Student: The target is an alcohol dehydrogenase catalytic domain-containing protein from Nocardia brasiliensis, possibly just one domain of it, and the binder is an 86-residue minibinder.

Target: MSVPTMMRALEQTSLRGPRDMRAIADAPVPVPGPGEVLIRVDAAGVNFVDISRSYGTFRGGPQPPYLAGFEAAGEVVALGPEVTAPAPGARVFGVGEAAFAEYMVLPAAAGPAGAPRLDPPEGPGVGG

Starting binder: MELKHELKVGEISVEIYEFKEDGEEMVEIVLKSPSIELKIRISRKDVENGFNSISGLSSNRLIKDPEDIRVLIVAVAEYIEELRSR

Backbone model:
Amino acid sequence: MSVPTMMRALEQTSLRGPRDMRAIADAPVPVPGPGEVLIRVDAAGVNFVDISRSYGTFRGGPQPPYLAGFEAAGEVVALGPEVTAPAPGARVFGVGEAAFAEYMVLPAAAGPAGAPRLDPPEGPGVGG
Amino acid sequence: MELKHELKVGEISVEIYEFKEDGEEMVEIVLKSPSIELKIRISRKDVENGFNSISGLSSNRLIKDPEDIRVLIVAVAEYIEELRSR
Repeated sequence: MSVPTMMRALEQTSLRGPRDMRAIADAPVPVPGPGEVLIRVDAAGVNFVDISRSYGTFRGGPQPPYLAGFEAAGEVVALGPEVTAPAPGARVFGVGEAAFAEYMVLPAAAGPAGAPRLDPPEGPGVGG
Repeated sequence: MELKHELKVGEISVEIYEFKEDGEEMVEIVLKSPSIELKIRISRKDVENGFNSISGLSSNRLIKDPEDIRVLIVAVAEYIEELRSR
């Protein structure tokens, strides 16, 4: 079960707001570094940070082009150097970069300690 | 409840309504797509000022499909622009 080298992602192409966000199919899958895990993203959160970054009004925000998304949940599929937990297969959530993508890196230390238990919801009654 | 903004892109729709609850101005955001139907209620002040997550990491507000995410973000951004022009 190998992690691909390229993935689908949303790319912000300007600081004129999210209308300039576009889907791409050839974003590189990140390699988790020290203290990081790679997750396969199950679902992403949408935050006002995402909007502010797209307008360039978030202090310290990335410059375009960048892969959008701040917050996501998913399954650990690879570990950075010397990372022993959370294990592959664990479900985690956190904040990072490129969350509107098939894969993203997250800090290993933040994942399981604060993560809700995530089973993807089935069916229409989960809102509300 | 009054419809104030709408964005449709293909089979994805976002509608944004305004209403009052207990004297507070509120916004309801409704995202419908083939993948999800999601209703979010948040104070209009929080939408305008950006204090809270629009969808967050709570389990019922996470979105799987990137195109659903994009349409939601655009719709909310357009609504905020309109609010600031009032």

What is the site like?

Tutor: It combines hydrophobic target residues, including L10, V46, F48 and F100, with charged ones such as R19 and E71. The binder meets it mainly through its second helix and the preceding loop. All structures and outcomes here are computed, so they are a model's predictions of binding rather than measurements.

Student: Each candidate is compared with the template, the best design so far. What does G50L do in the binder's loop?

Tutor: Computed binding stays about level. Leucine rests against target F48, which glycine only grazes, but the binder repositions and its I54 loses a backbone hydrogen bond to target V46. Gains and losses may cancel, and the starting design remains the template.

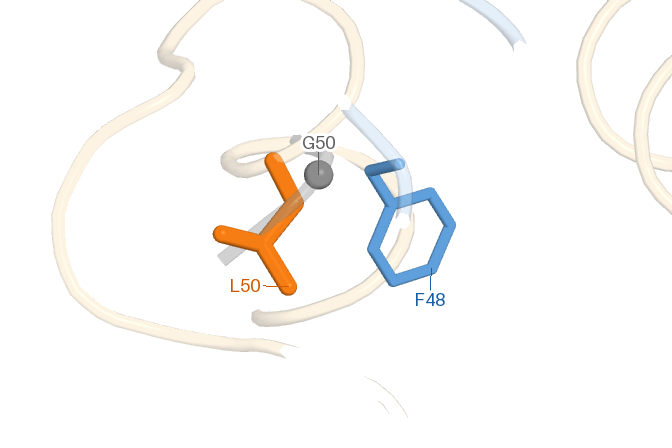
G50L beside target F48, with the old side chain gray, the new one orange and target residues blue. Only one of the repeated predictions is pictured each time, with dashes for its possible hydrogen bonds; only those that persist from model to model count as bonds in the text.

Student: And L62Y, further along that loop?

Tutor: It is predicted to improve binding. Leucine touches target A43, whereas tyrosine also reaches A44, E71, A72 and A73 and hydrogen-bonds to E71. A broad ring with a polar tip plausibly suits this patch of small alanines beside an acid. Binder L57 also trades its packing against E71 and A72 for a backbone hydrogen bond to E71. L62Y enters the template.

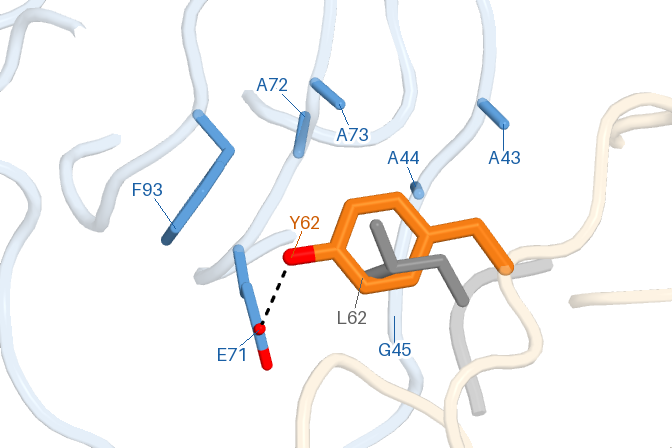
L62Y with target A43, A44, G45, E71, A72, A73 and F93.

Student: What about E78I, in the second helix?

Tutor: The modelled interface deteriorates sharply. Glutamate both lies against target R19 and forms a salt bridge with it, while isoleucine offers only the packing. The binder moves, and its V47 and I54 leave target F48. The charge pair may help hold the whole arrangement in place.

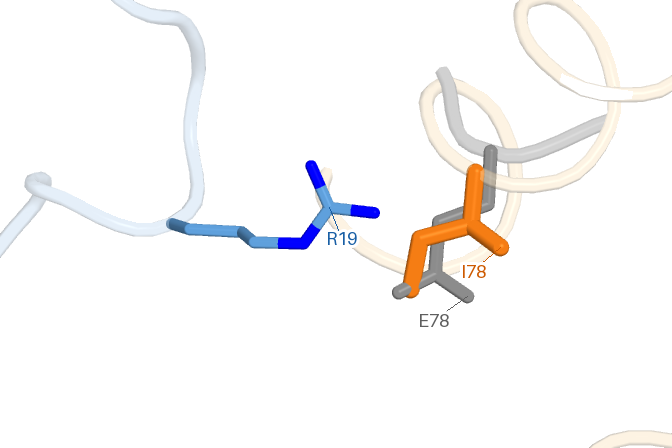
E78I next to target R19.

Student: How does E81Y fare, a turn further on?

Tutor: This candidate is far less likely to bind, by the model. Glutamate makes a salt bridge to target R19 and a hydrogen bond to target Y55. Tyrosine finds no lasting partner, and the binder settles differently. A neutral ring apparently cannot stand in for the carboxylate.

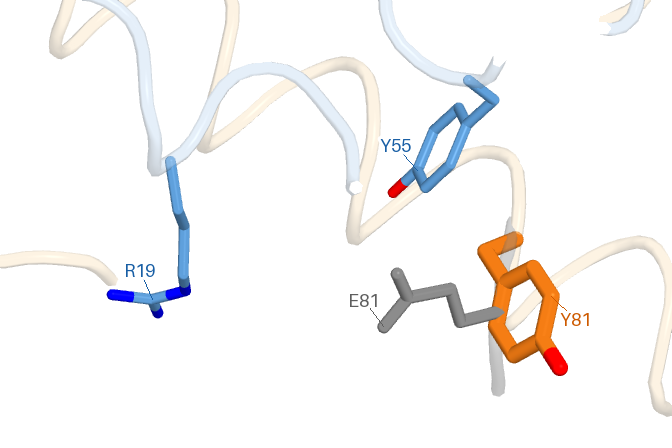
E81Y with target R19 and Y55.

Student: Back in the loop, what happens with Y62V?

Tutor: Computed binding goes down steeply. Valine still touches target A43 and A44, but loses E71, A72 and A73, along with the hydrogen bond. The binder also shifts, giving up contacts with target F48. As with leucine, an aliphatic side chain seems to lack the reach and polar tip that this patch rewards.

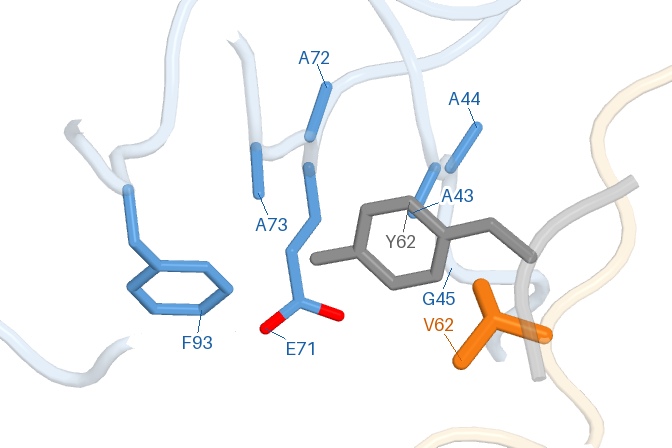
Y62V with target A43, A44, G45, E71, A72, A73 and F93.

Student: And the substitution E78D?

Tutor: It is predicted to impair binding, though less than isoleucine does. Aspartate preserves the salt bridge to target R19 but, being one carbon shorter, no longer lies against it. Binder I73 also loses target F100, and new hydrogen bonds from the loop do not compensate. Length seems to matter as well as charge.

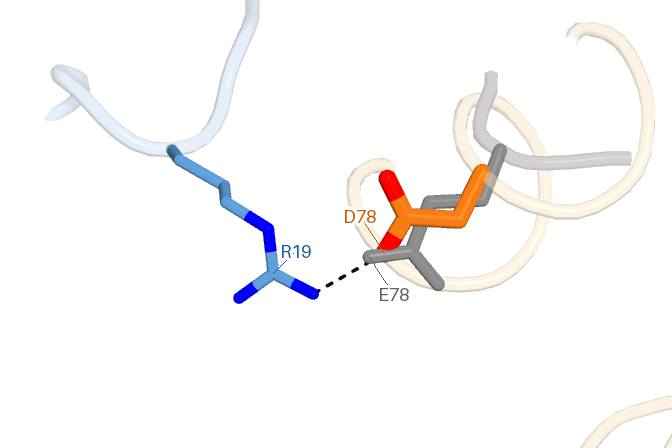
E78D next to target R19.

Student: What does E78V give?

Tutor: A large drop in computed binding. Valine forms no salt bridge and only brushes target R19. The binder is displaced, and its I54 loses hold of target V46. Together, the variants suggest that charge counts most here, with glutamate's length adding useful packing. The template keeps E78.

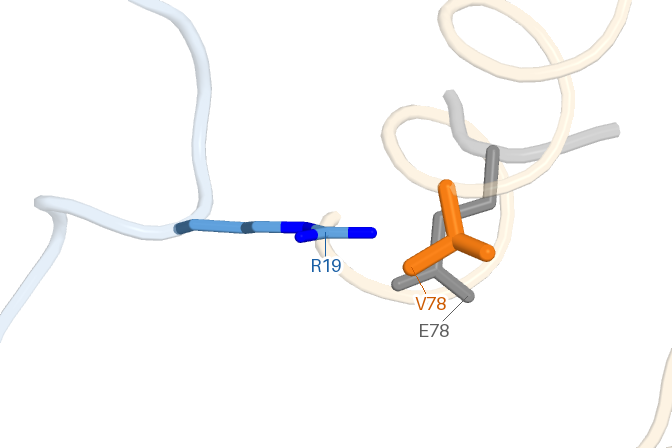
E78V next to target R19.

Student: What about L72E, also in the second helix?

Tutor: The model makes this candidate much less likely to bind. Glutamate still touches target V46, as leucine does, but it puts a charge against a hydrophobic side chain, which probably carries a cost for shedding water. The binder reorients, gaining target R8 and A9 through its P66 while losing contacts with F48.

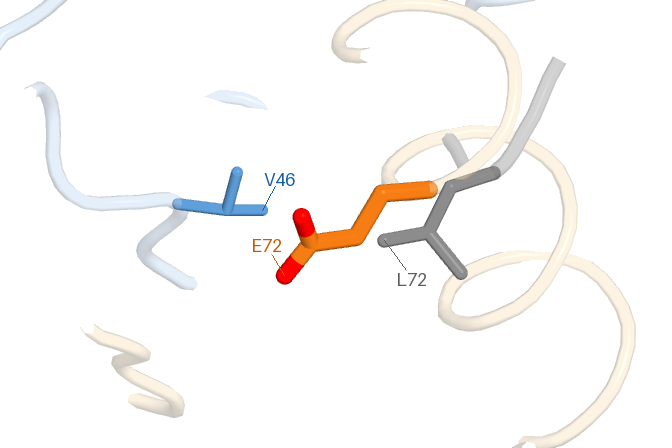
L72E against target V46.

Student: And S58Y, in the loop?

Tutor: It is predicted to impair binding severely. Neither serine nor tyrosine holds a persistent contact with the target, so direct contacts do not explain it. The binder does move, and neighbouring L57 loses its hydrogen bond to target E71 and its packing against F93. Perhaps the bulky ring disturbs the loop's shape.

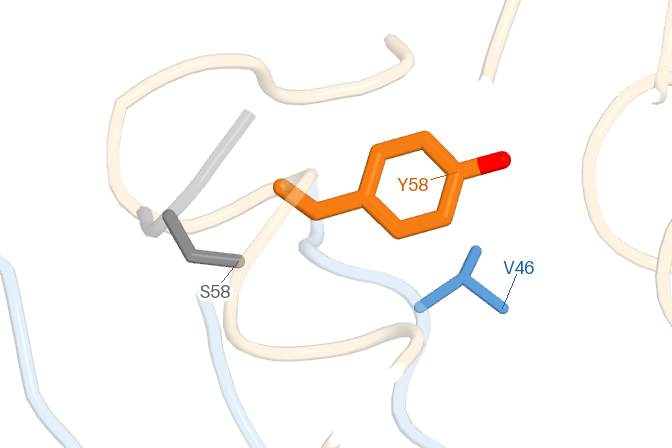
S58Y near target V46, with the old binder superimposed on the new pose.

Student: How does L72I compare with the template?

Tutor: The modelled interface deteriorates, although less than with glutamate. Isoleucine only skims target V46, where leucine sits firmly, and binder I54 and L57 lose backbone hydrogen bonds to the target. The two side chains are isomers, so shape appears to matter alongside hydrophobicity: isoleucine branches closer to the backbone.

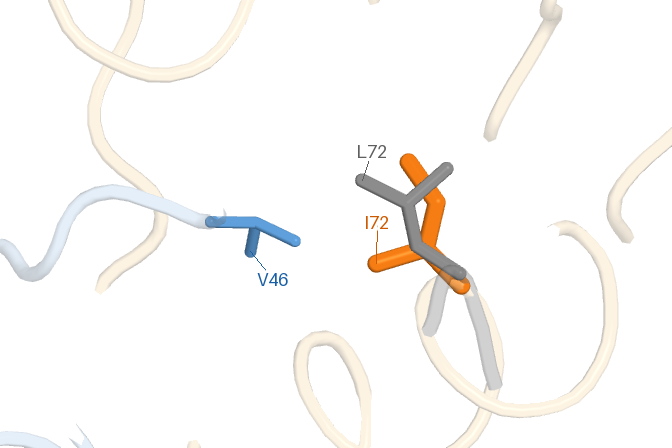
L72I near target V46.

Student: What does P66L do, early in the second helix?

Tutor: Computed binding goes up. Proline touches target L10, while leucine extends across R8, A9, L10 and F100. Binder I69 and R70 also gain contact with target L10, and binder I73 with M21. The longer hydrophobic side chain probably fills out this patch and helps seat the helix. P66L joins L62Y in the template.

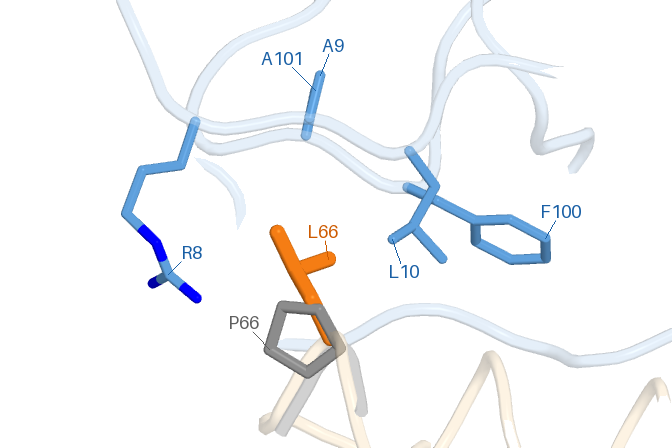
P66L with target R8, A9, L10, F100 and A101.

Student: And S55A, in the binder's loop?

Tutor: The modelled interface is about as good as before. Serine and alanine make the same backbone-to-backbone hydrogen bond with target V46, which needs no hydroxyl. The template keeps serine.

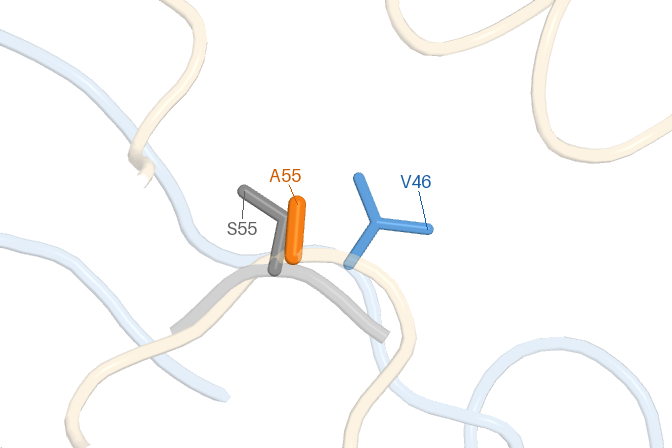
S55A beside target V46.

Student: What comes of K64R, just before the second helix?

Tutor: It is predicted to leave binding essentially unchanged. Lysine has only glancing contact with target D42 and A43, while arginine forms a salt bridge to D42 and rests against target P121. The contacts do not explain why this brings no benefit, and the substitution is not carried forward.

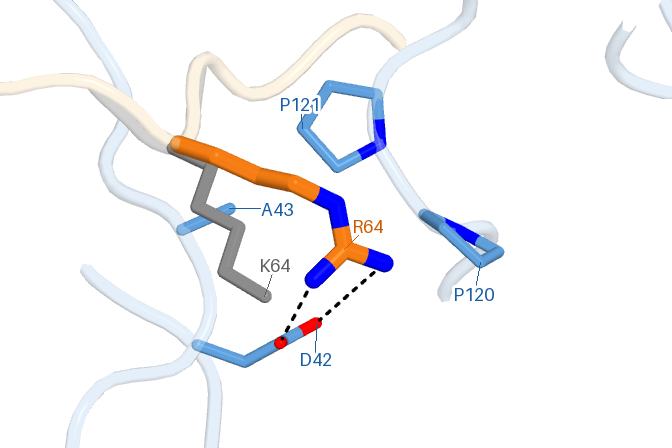
K64R with target D42, A43, P120 and P121.

Student: What about E48R, in the binder's first helix?

Tutor: This candidate is about as likely to bind as the template, by the model. Neither side chain engages the target consistently, which probably explains why the charge reversal is tolerated. The template stands.

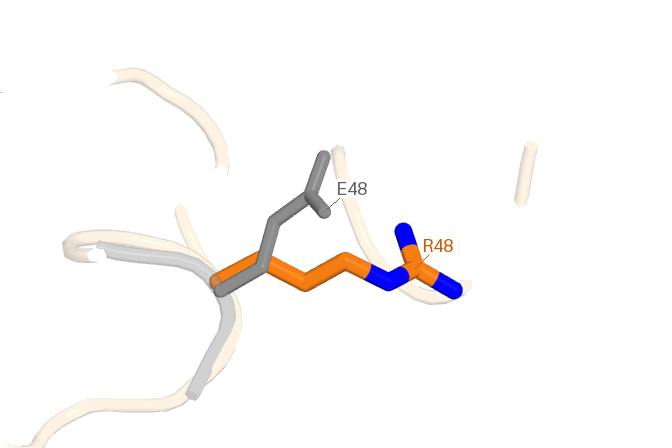
E48R, with no target residue close enough to be drawn.

Student: And E37W, in the binder's fourth strand?

Tutor: Computed binding hardly moves. Tryptophan offers a large surface but, like glutamate, finds no stable partner on the target, so it is not adopted.

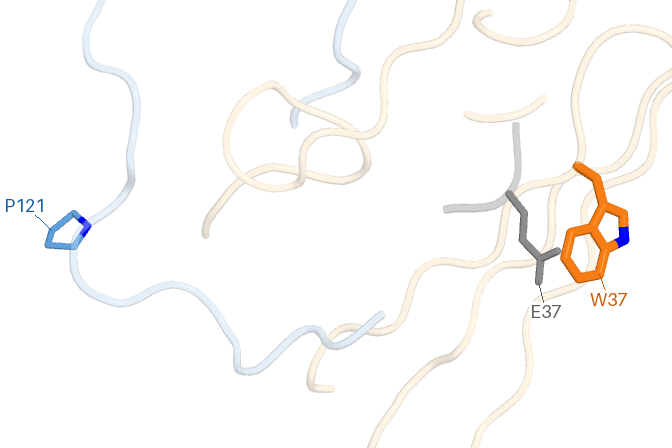
E37W with target P121.

Student: How does R61E fare in the loop?

Tutor: The modelled interface neither improves nor deteriorates appreciably. Although the position adjoins binder Y62, neither arginine nor glutamate keeps a contact with the target, so its charge seems unimportant. R61 stays.

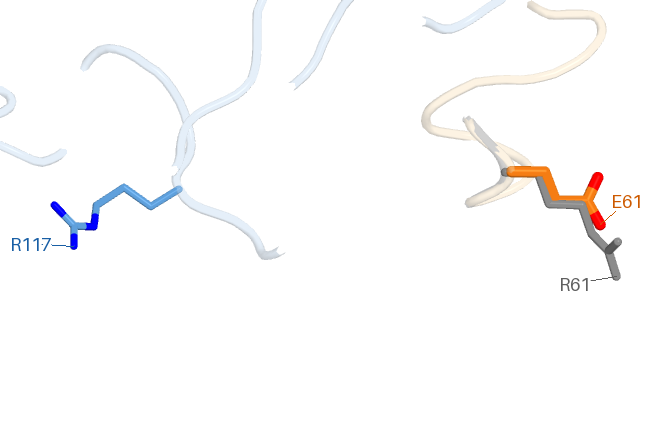
R61E with target R117.

Student: What happens with S55M?

Tutor: Computed binding is much the same, despite a rearrangement. Serine's backbone pairs with target V46, whereas methionine's pairs with target F48, and its side chain leans on that ring. As the binder shifts, its F51 gains target I51 and S52, while its I54 loses V46 and N47. This looks like an even exchange, and the template is unchanged.

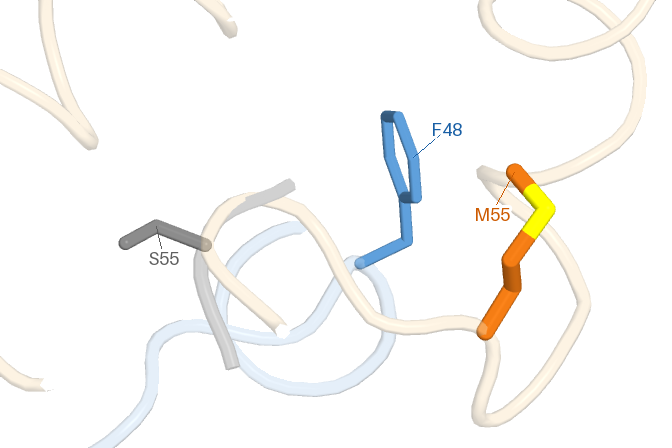
S55M beside target F48, with the old binder superimposed on the new pose.

Student: And D46Q, in the first helix?

Tutor: The model finds binding about equally likely. Aspartate and glutamine both just graze target F48, so removing the charge seems to matter little. The template retains D46.

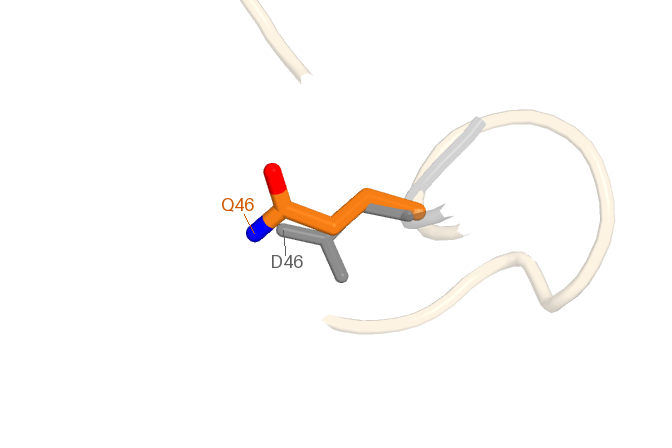
D46Q, with no target residue near enough to be drawn.

Student: What does I69L do in the second helix?

Tutor: It is predicted to impair binding. Isoleucine touches target L10, V46 and F100. Leucine keeps F100 and picks up A44, but loses L10 and V46, and binder A77 comes away from target I51. Isoleucine's branching seems to fit better here, the reverse of position 72.

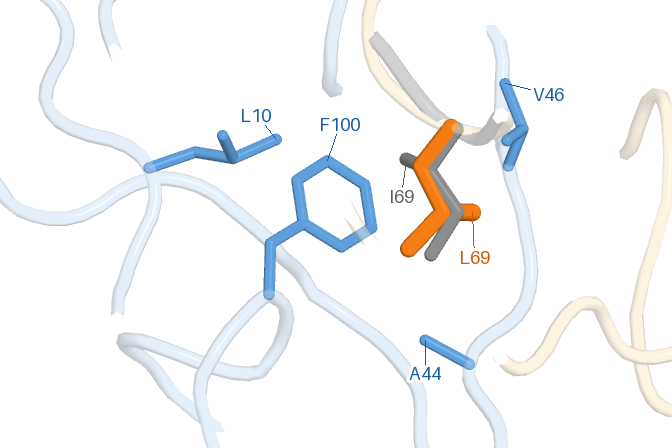
I69L with target L10, A44, V46 and F100.

Student: Which design comes out best overall?

Tutor: The template carrying L62Y/P66L. By the model, it is far more likely to bind than the starting design, and its interface is predicted with confidence.

Final binder: MELKHELKVGEISVEIYEFKEDGEEMVEIVLKSPSIELKIRISRKDVENGFNSISGLSSNRYIKDLEDIRVLIVAVAEYIEELRSR

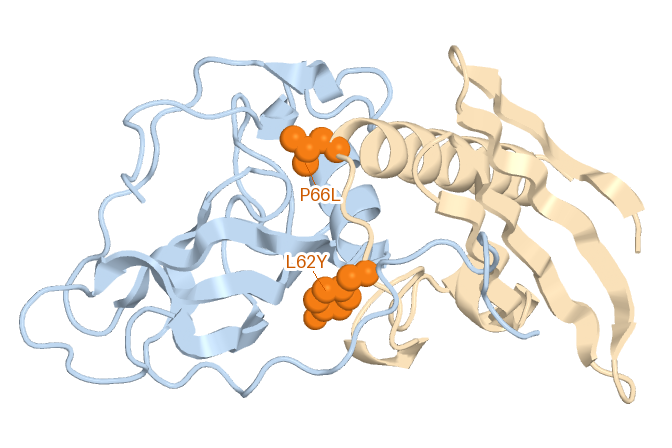
The final complex, with the target pale blue, the binder pale orange and the side chains that differ from the start as orange spheres.

Student: So what does this target want from a binder?

Tutor: In the binder's loop, the predictions favor tyrosine at 62, covering the target's alanine patch and hydrogen-bonding to E71. Alongside it, binder I54, S55 and I63 pair their backbones with target V46 and A44, though position 55 tolerates other side chains.

In the second helix, they favor closely fitting hydrophobic residues: leucine at 66 against target L10 and F100, isoleucine at 69 between L10, V46 and F100, and leucine at 72 against V46. Glutamates at 78 and 81 supply the salt bridges to target R19.

They disfavor removing either of those charges, shortening the side chain at 62 or 78, placing an acid at 72, exchanging leucine and isoleucine at 69 or 72, and putting a bulky ring at 58. The substitutions at binder positions 37, 46, 48, 50, 61 and 64 make little predicted difference, even where they add contacts.